# Side-chain swaps in a minibinder against a GreA/GreB domain protein

A tryptophan on a β-strand, with a helical histidine nearby, marked the site on the target, a transcription elongation factor GreA/GreB C-terminal domain-containing protein from Cupriavidus. All structures and outcomes here were computed rather than measured, and real binding may differ.

Target sequence: MTKIPLLTDLDAARLRTRASRAIARPHYGAALSRFLRRAEILPVGHMPADVVTMFTRFVCIDLTRRQKMIWTLVYPEETDHSLGRICIFSPAALALLGSREGDLAPCSPAPDILLELQVQRILFQPEAAGIPEMDRCAVWC

Starting binder, 85 residues: GEEEDKEEERELVRRLLKMSPKEMRKAIRKLKRELRRTPEDDDRDRGRIEKLIEIAFFFQHQKFGGPYTPEELVENARLEAEEEQ

Folding the sequences together gives this model.
Amino acid sequence: MTKIPLLTDLDAARLRTRASRAIARPHYGAALSRFLRRAEILPVGHMPADVVTMFTRFVCIDLTRRQKMIWTLVYPEETDHSLGRICIFSPAALALLGSREGDLAPCSPAPDILLELQVQRILFQPEAAGIPEMDRCAVWC
Amino acid sequence: GEEEDKEEERELVRRLLKMSPKEMRKAIRKLKRELRRTPEDDDRDRGRIEKLIEIAFFFQHQKFGGPYTPEELVENARLEAEEEQ
Repeated sequence: MTKIPLLTDLDAARLRTRASRAIARPHYGAALSRFLRRAEILPVGHMPADVVTMFTRFVCIDLTRRQKMIWTLVYPEETDHSLGRICIFSPAALALLGSREGDLAPCSPAPDILLELQVQRILFQPEAAGIPEMDRCAVWC
Repeated sequence: GEEEDKEEERELVRRLLKMSPKEMRKAIRKLKRELRRTPEDDDRDRGRIEKLIEIAFFFQHQKFGGPYTPEELVENARLEAEEEQ
């Protein structure tokens, strides 16, 4: 709540489109609306390289259990938990979107569970790689 | 309603915390099967089940770093070949 997430104008538009299609599932829409009101929207060319954006692959750690995870944030149609491709509408993913290396992302993945995840390192960011319009994970992601 | 859904999620978490990796994969497959059986226009029930699945995946990663060890990845490739329909 204290940190303002950074989000590209492209990802903001894509997220709004997905929210419209998910309107019959209000828990996704409400969480996303709250996120978008908090986010600072930047042009794609101004996105720092150390921010978790859509299709960014990164290392994060669960500070409670000290477990490292290697995740990529994706849209629902690209979800693949065996490859660490985590749907953006999951509770943990929204807490991480827009975070920078070193940031703490508190999240509540289930009732009565409160965790802090920390973004440790960006491994691949589409914006930094010069392909900000990337809209699906290929084998190289 | 909402309080019943939250209690269901709490019960799932209590079970997930005690599960082995194999048990957790089985539980997730069962939830996915339930989702496939739920009518496409039943948004409330589909949303409820989808959330249970995401909770289970979260704990799979939080407890074990992901769904499979290297050894299990080899075994899964073999099993997937056997599961072709």

Binder helix 3 made most of the starting contacts. Its F58 lay against target W71, A92, P109 and L115, while its H61 and Q62 hydrogen-bonded to target W71 and D62, respectively. Binder helix 1 met the target loop from P111 to I113.

## 1. F64D

F64D in the binder was expected to lower affinity for the target. F64, on helix 3, had only grazed target Q67, and the mutant could not be placed reliably. So faint a contact did not explain the loss. The starting design remained the parent sequence.

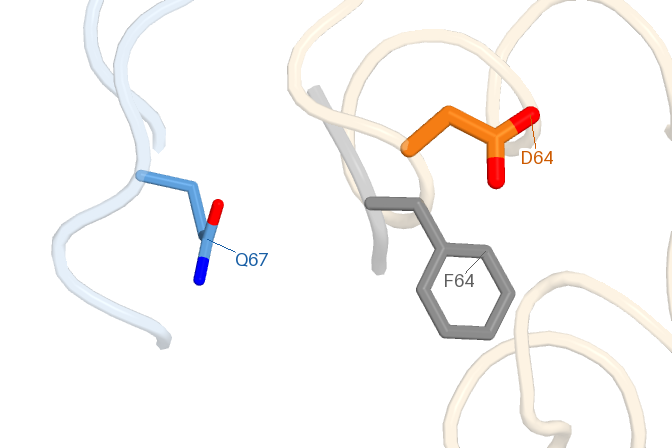
F64D near target Q67, with the old side chain gray, the new one orange and target residues blue. Here and below, any dashes link polar atoms that lie close in one sampled model; the text counts only contacts that most of the models share.

## 2. F57Y

Relative to the parent sequence, F57Y strengthened the predicted association with the target. Both rings rested against target H81 from helix 3, and binder E54 gained a contact with target P91. The added hydroxyl may have suited the polar surroundings of the histidine, although it formed no modelled hydrogen bond to the target. Y57 was carried forward.

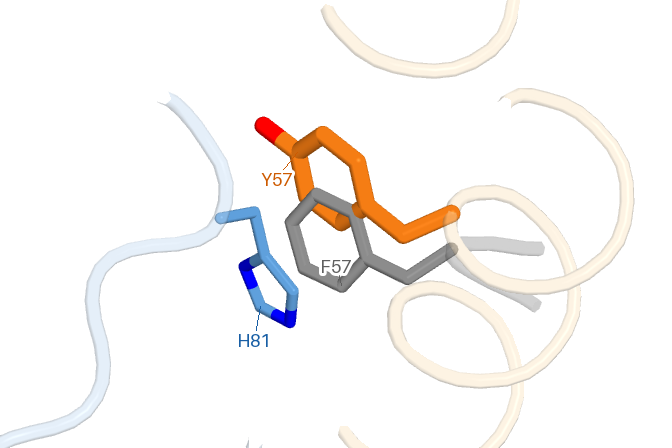
F57Y beside target H81.

## 3. Y57W

With Y57W adopted, the target was predicted to be held far more weakly. Tyrosine had leaned on target H81, whereas the tryptophan mutant had no dependable binding geometry. The larger indole may have fitted poorly where a single ring sat comfortably. Y57 stayed.

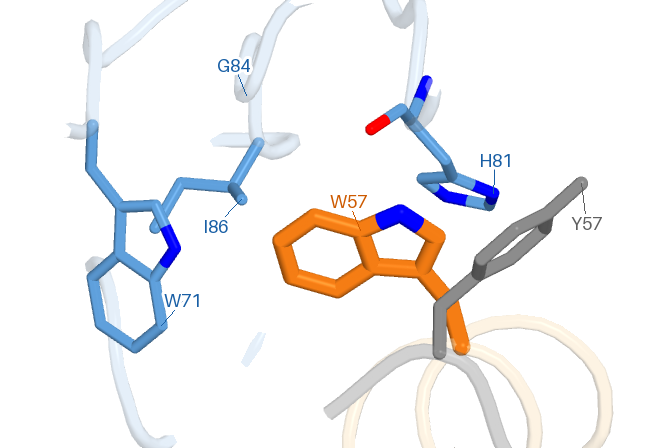
Y57W among target W71, H81, G84 and I86.

## 4. H61Q, F64R and P67L

Together, H61Q, F64R and P67L were expected to lower affinity sharply. Binder H61 had both touched and hydrogen-bonded to target W71, F64 had brushed target Q67, and P67, in the following loop, had met target S82. No trustworthy complex emerged. Losing the histidine ring was one plausible cause, but the swaps were not separated, and none was kept.

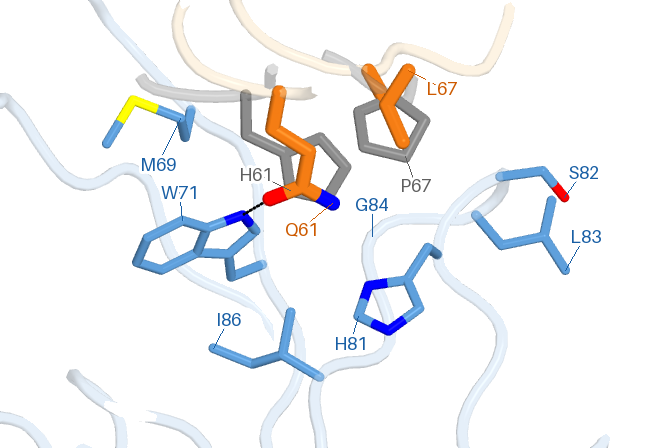
P67L and H61Q around target M69, W71, H81 and S82.

## 5. K63Q

Relative to the parent sequence, K63Q greatly weakened the modelled association and was dropped. K63, late in helix 3, had scarcely reached target R65 and Q67, and the mutant's placement was uncertain. The contacts offered no explanation, since removing a positive charge near an arginine would ordinarily seem harmless.

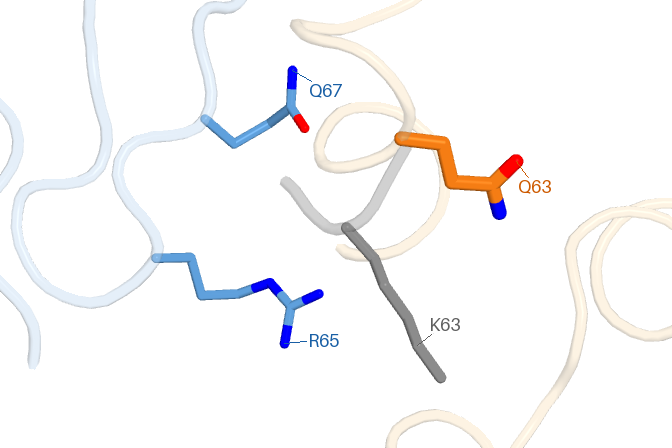
K63Q laid onto the earlier design's pose, near target R65 and Q67.

## 6. E54L

Had E54L been adopted, the predicted hold on the target would have been far weaker. E54, on helix 3, had hydrogen-bonded to target H81 and touched P91. The mutant found no convincing position. Leucine's side chain cannot accept a hydrogen bond, which suggested that this spot needed a polar group.

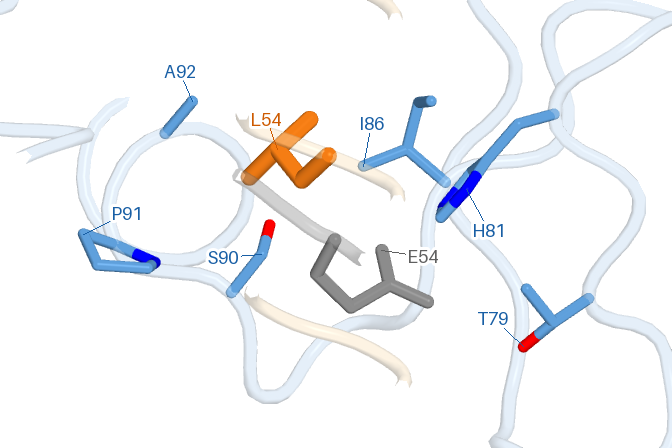
E54L near target H81, S90, P91 and A92.

## 7. G47D

G47D in the binder was expected to leave affinity about intact. Glycine, on helix 3, had hardly touched target R25, while aspartate formed a salt bridge with it and also met target H27. Elsewhere, binder N76 hydrogen-bonded to target R121, and binder E80 paired with target K68. The cost of stripping water from these groups may have offset their attraction. G47 was retained.

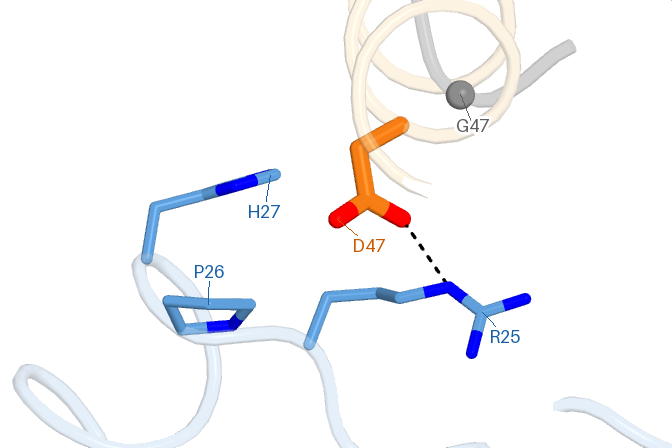
G47D beside target R25, P26 and H27.

## 8. Y57W, Q62Y and G66R

Against the parent sequence, Y57W, Q62Y and G66R greatly weakened the predicted association. Binder Y57 had contacted target H81, Q62 had engaged target D62 and R65, and loop residue G66 had lacked a steady partner. The discarded mutant could not be positioned with confidence. Y57W had been damaging alone, so the other swaps could not be judged.

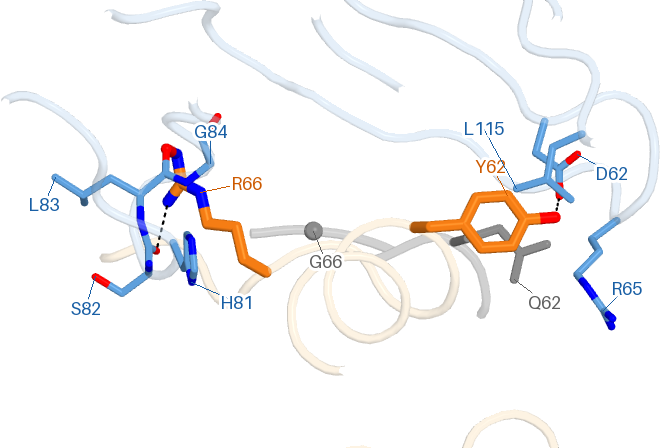
Q62Y and G66R with target D62, R65, H81 and S82.

## 9. Q62L

With Q62L, the target was predicted to be held about as tightly. Leucine still lay against target D62 but gave up the hydrogen bond and the R65 contact. Nearby packing rearranged: binder F58 replaced E54 against target P91, binder F59 moved from target I113 to P109, and binder I55 left target A110. The hydrogen bond thus seemed dispensable, perhaps because repacking compensated. The parent sequence kept Q62.

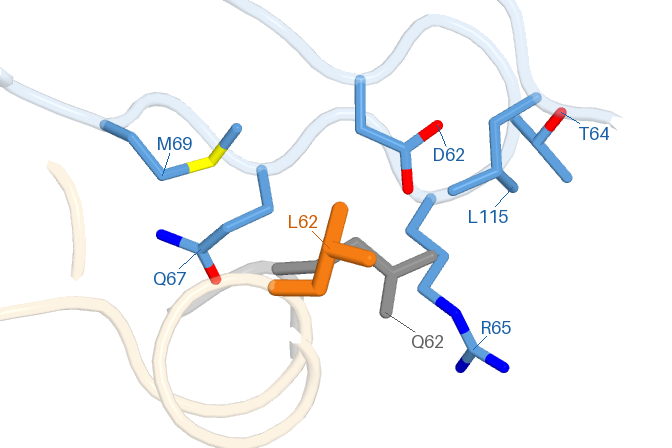
Q62L among target D62, R65, M69 and L115.

## 10. F59V and E72S

F59V and E72S in the binder were expected to lower affinity steeply. On helix 3, valine barely reached target I113, which phenylalanine had covered. On helix 4, serine lost the glutamate's salt bridge to target R57 and its contact with I70. The binder shifted, and its R10 parted from target D112. Either shortened side chain could have been responsible, and neither was kept.

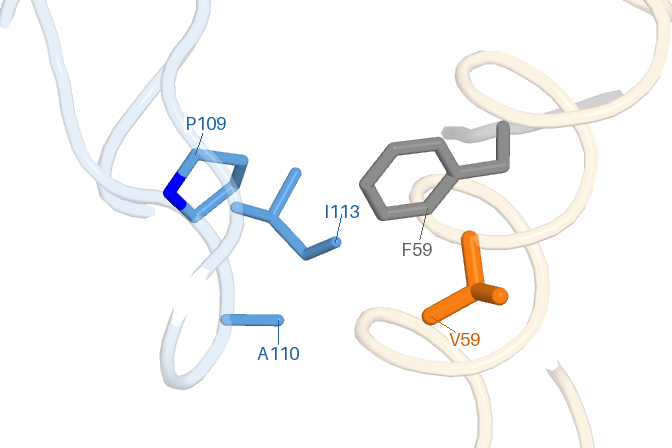
F59V facing target P109, A110 and I113.

## 11. E50D, Y57L and G65E

Relative to the parent sequence, E50D, Y57L and G65E left the computed association much weaker. Binder E50 had formed a salt bridge with target R25, Y57 had met target H81, and G65 had skimmed target Q67 and K68. No reliable arrangement was found. A shorter acid, a missing ring or a less flexible loop might each have contributed. All were set aside.

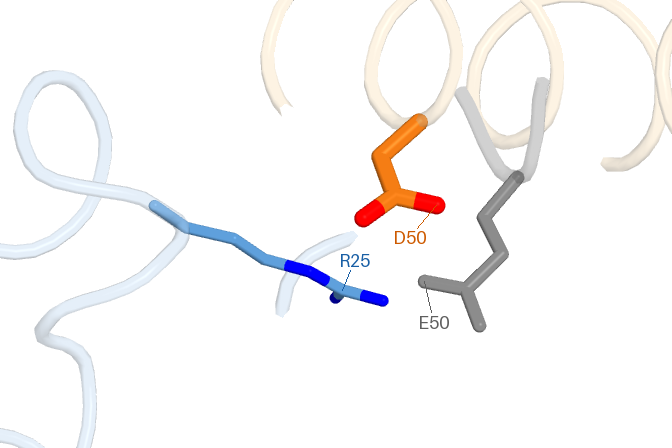
E50D beside target R25.

## 12. V13F, Q62D and Y68M

Had V13F, Q62D and Y68M been adopted, the expected grip on the target would have been far looser. Binder V13 had touched target I113, and loop residue Y68 had contacted target I70 and hydrogen-bonded to the target's K68 backbone. The mutant's contacts were unresolved. An aspartate replacing binder Q62 might have repelled target D62, but that swap was never isolated.

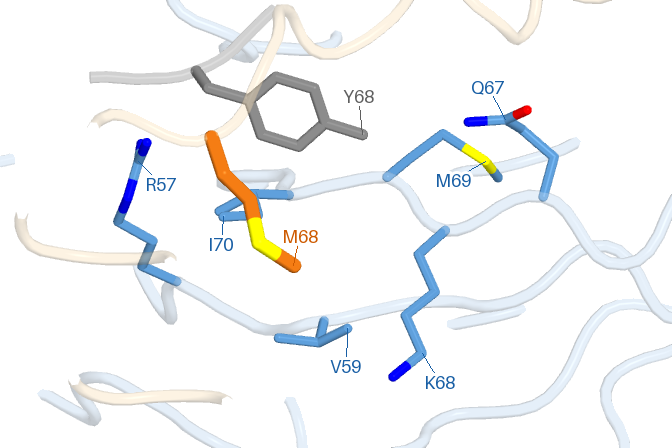
Y68M near target K68, M69 and I70.

## 13. E54D and K63R

E54D and K63R together were expected to raise affinity for the target. The shorter acid preserved the hydrogen bond to target H81, while the arginine came close to the like-charged target R65. Binder H61 gained packing against target M69, and binder G66 made a backbone hydrogen bond with target K68. A better overall fit may have outweighed any repulsion. Both swaps entered the parent sequence, their separate effects unknown.

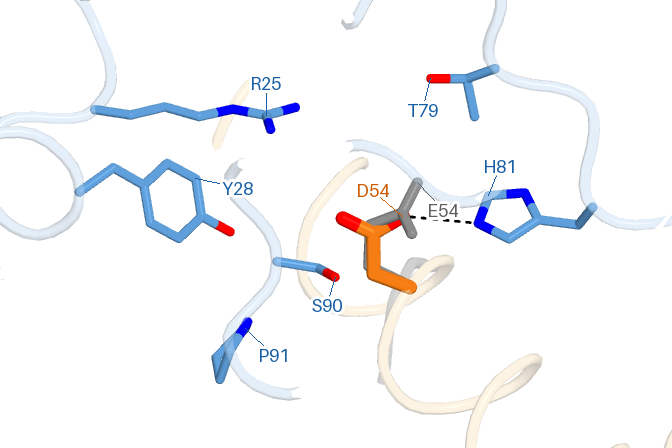
E54D with target R25, H81, S90 and P91.

## 14. E9Q, Q60Y and V74A

Relative to the parent sequence, E9Q, Q60Y and V74A greatly strengthened the predicted association, and all were carried forward. Q9 on helix 1 touched target P111 as glutamate had. Positions 60 and 74, on helices 3 and 4, had no lasting target contact before or after.

Elsewhere, binder F58 reached target L117, binder P67 moved from target S82 to I70, and binder Y68 made a backbone hydrogen bond with target S82. Binder V13 loosened from target I113, and G66 lost its bond to target K68. The benefit may have come indirectly, through how the helices settled, but no single swap could be credited.

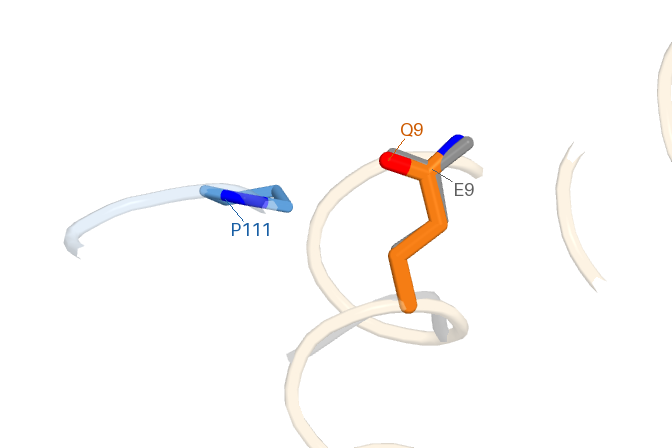
E9Q beside target P111.

## 15. Y57W, H61L and Q62Y

With Y57W, H61L and Q62Y, the target was predicted to be held much more weakly. Binder W57 still met target H81, and Y62 hydrogen-bonded to target D62 and R65. Binder L61 touched target W71 and H81 but lacked histidine's hydrogen bonds to them. The binder shifted, losing its backbone bonds to target I70 and S82. The new contacts apparently could not compensate, and the swaps were rejected.

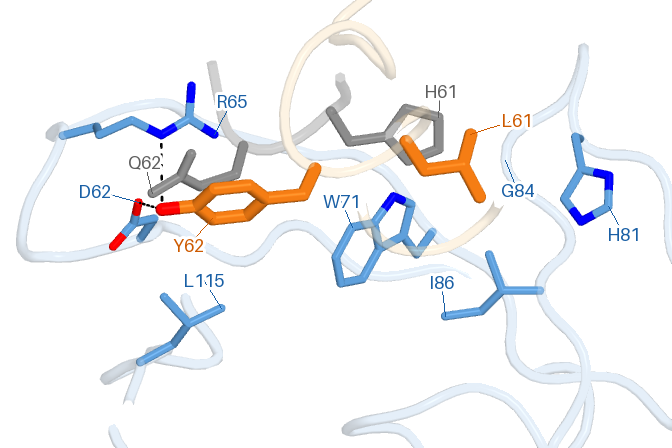
Q62Y and H61L among target D62, R65, W71 and H81.

## 16. V13F

V13F in the binder was expected to lower affinity severely. Valine, on helix 1, had only brushed target A110 and I113, and the mutant yielded no credible complex. Rather than filling a gap, the ring may have crowded that loop or the binder's own helices. V13 stayed.

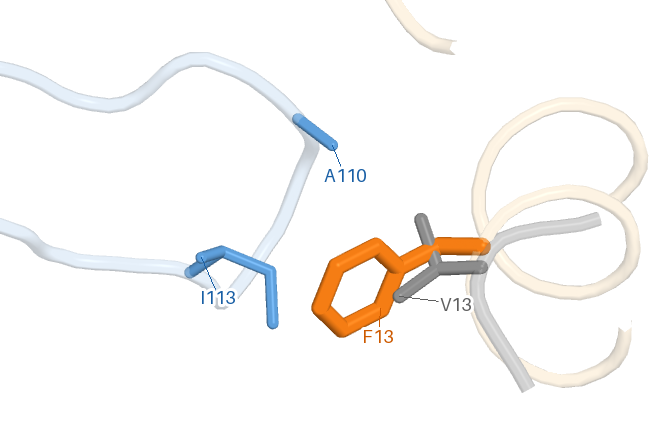
V13F near target A110 and I113.

## 17. K6E, D54E and Y57W

Compared with the parent sequence, K6E, D54E and Y57W greatly weakened the modelled association. Position 6 on helix 1 still touched target P111. Binder E54 hydrogen-bonded to target H81, which D54 by then only grazed, and W57 added a bond to H81 and contact with target S82. However, binder P67 left target I70, and binder L73 left target S82. Tryptophan was again a suspect, though not isolated here, and nothing was kept.

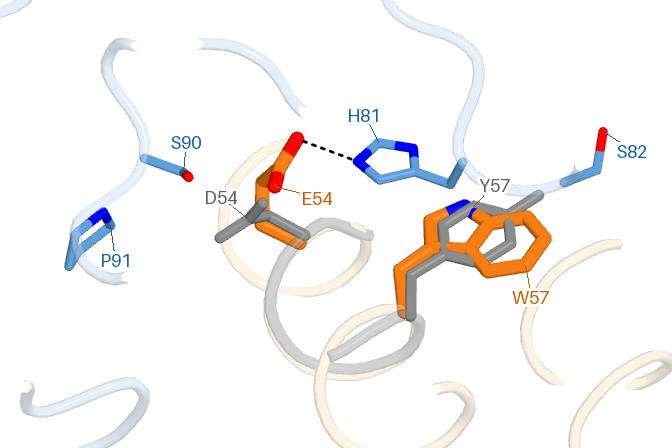
Y57W and D54E with target H81, S82, S90 and P91.

## The resulting design

The best design was mutant 14, which carried E9Q, E54D, F57Y, Q60Y, K63R and V74A and was predicted to bind far better than the start.

Final sequence: GEEEDKEEQRELVRRLLKMSPKEMRKAIRKLKRELRRTPEDDDRDRGRIEKLIDIAYFFYHQRFGGPYTPEELAENARLEAEEEQ

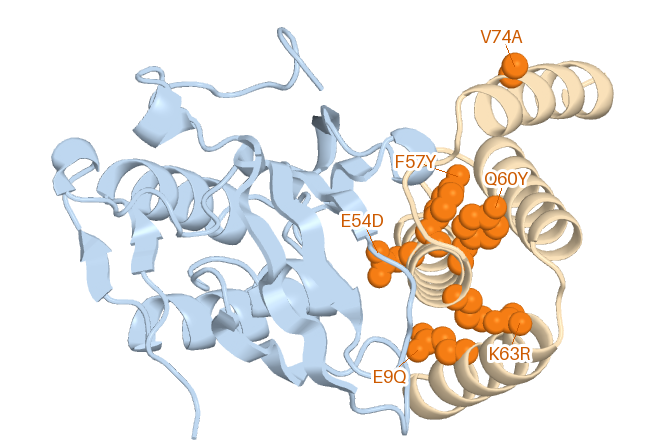
The whole final complex, with the target pale blue, the binder pale orange and side chains that differ from the start as orange spheres.

## What the target wanted from a binder

The predictions favored an interface centred on binder helix 3. F58, never itself swapped, occupied the hydrophobic patch of target W71, A92, P109, L115 and L117, with binder I55 and F59 against target A110 and I113. Tyrosine did best at position 57, beside target H81, and H61 supplied hydrogen bonds to target W71 and the H81 backbone. Position 54 favored an acid, and position 63 a positive side chain, while position 62 accepted glutamine or leucine.

Around this centre, binder R10 and E50 formed salt bridges with target D112 and R25, and binder G66 and Y68 made backbone hydrogen bonds with target I70 and S82. Extra salt bridges did not guarantee a predicted gain, and the largest advance came from Q9, Y60 and A74 together, with little direct contact.

The predictions disfavored tryptophan at 57, phenylalanine at 13, leucine at 54, glutamine at 63 and aspartate at 64. Shrinking F59 or replacing H61 also looked risky, although those swaps were only tested alongside others.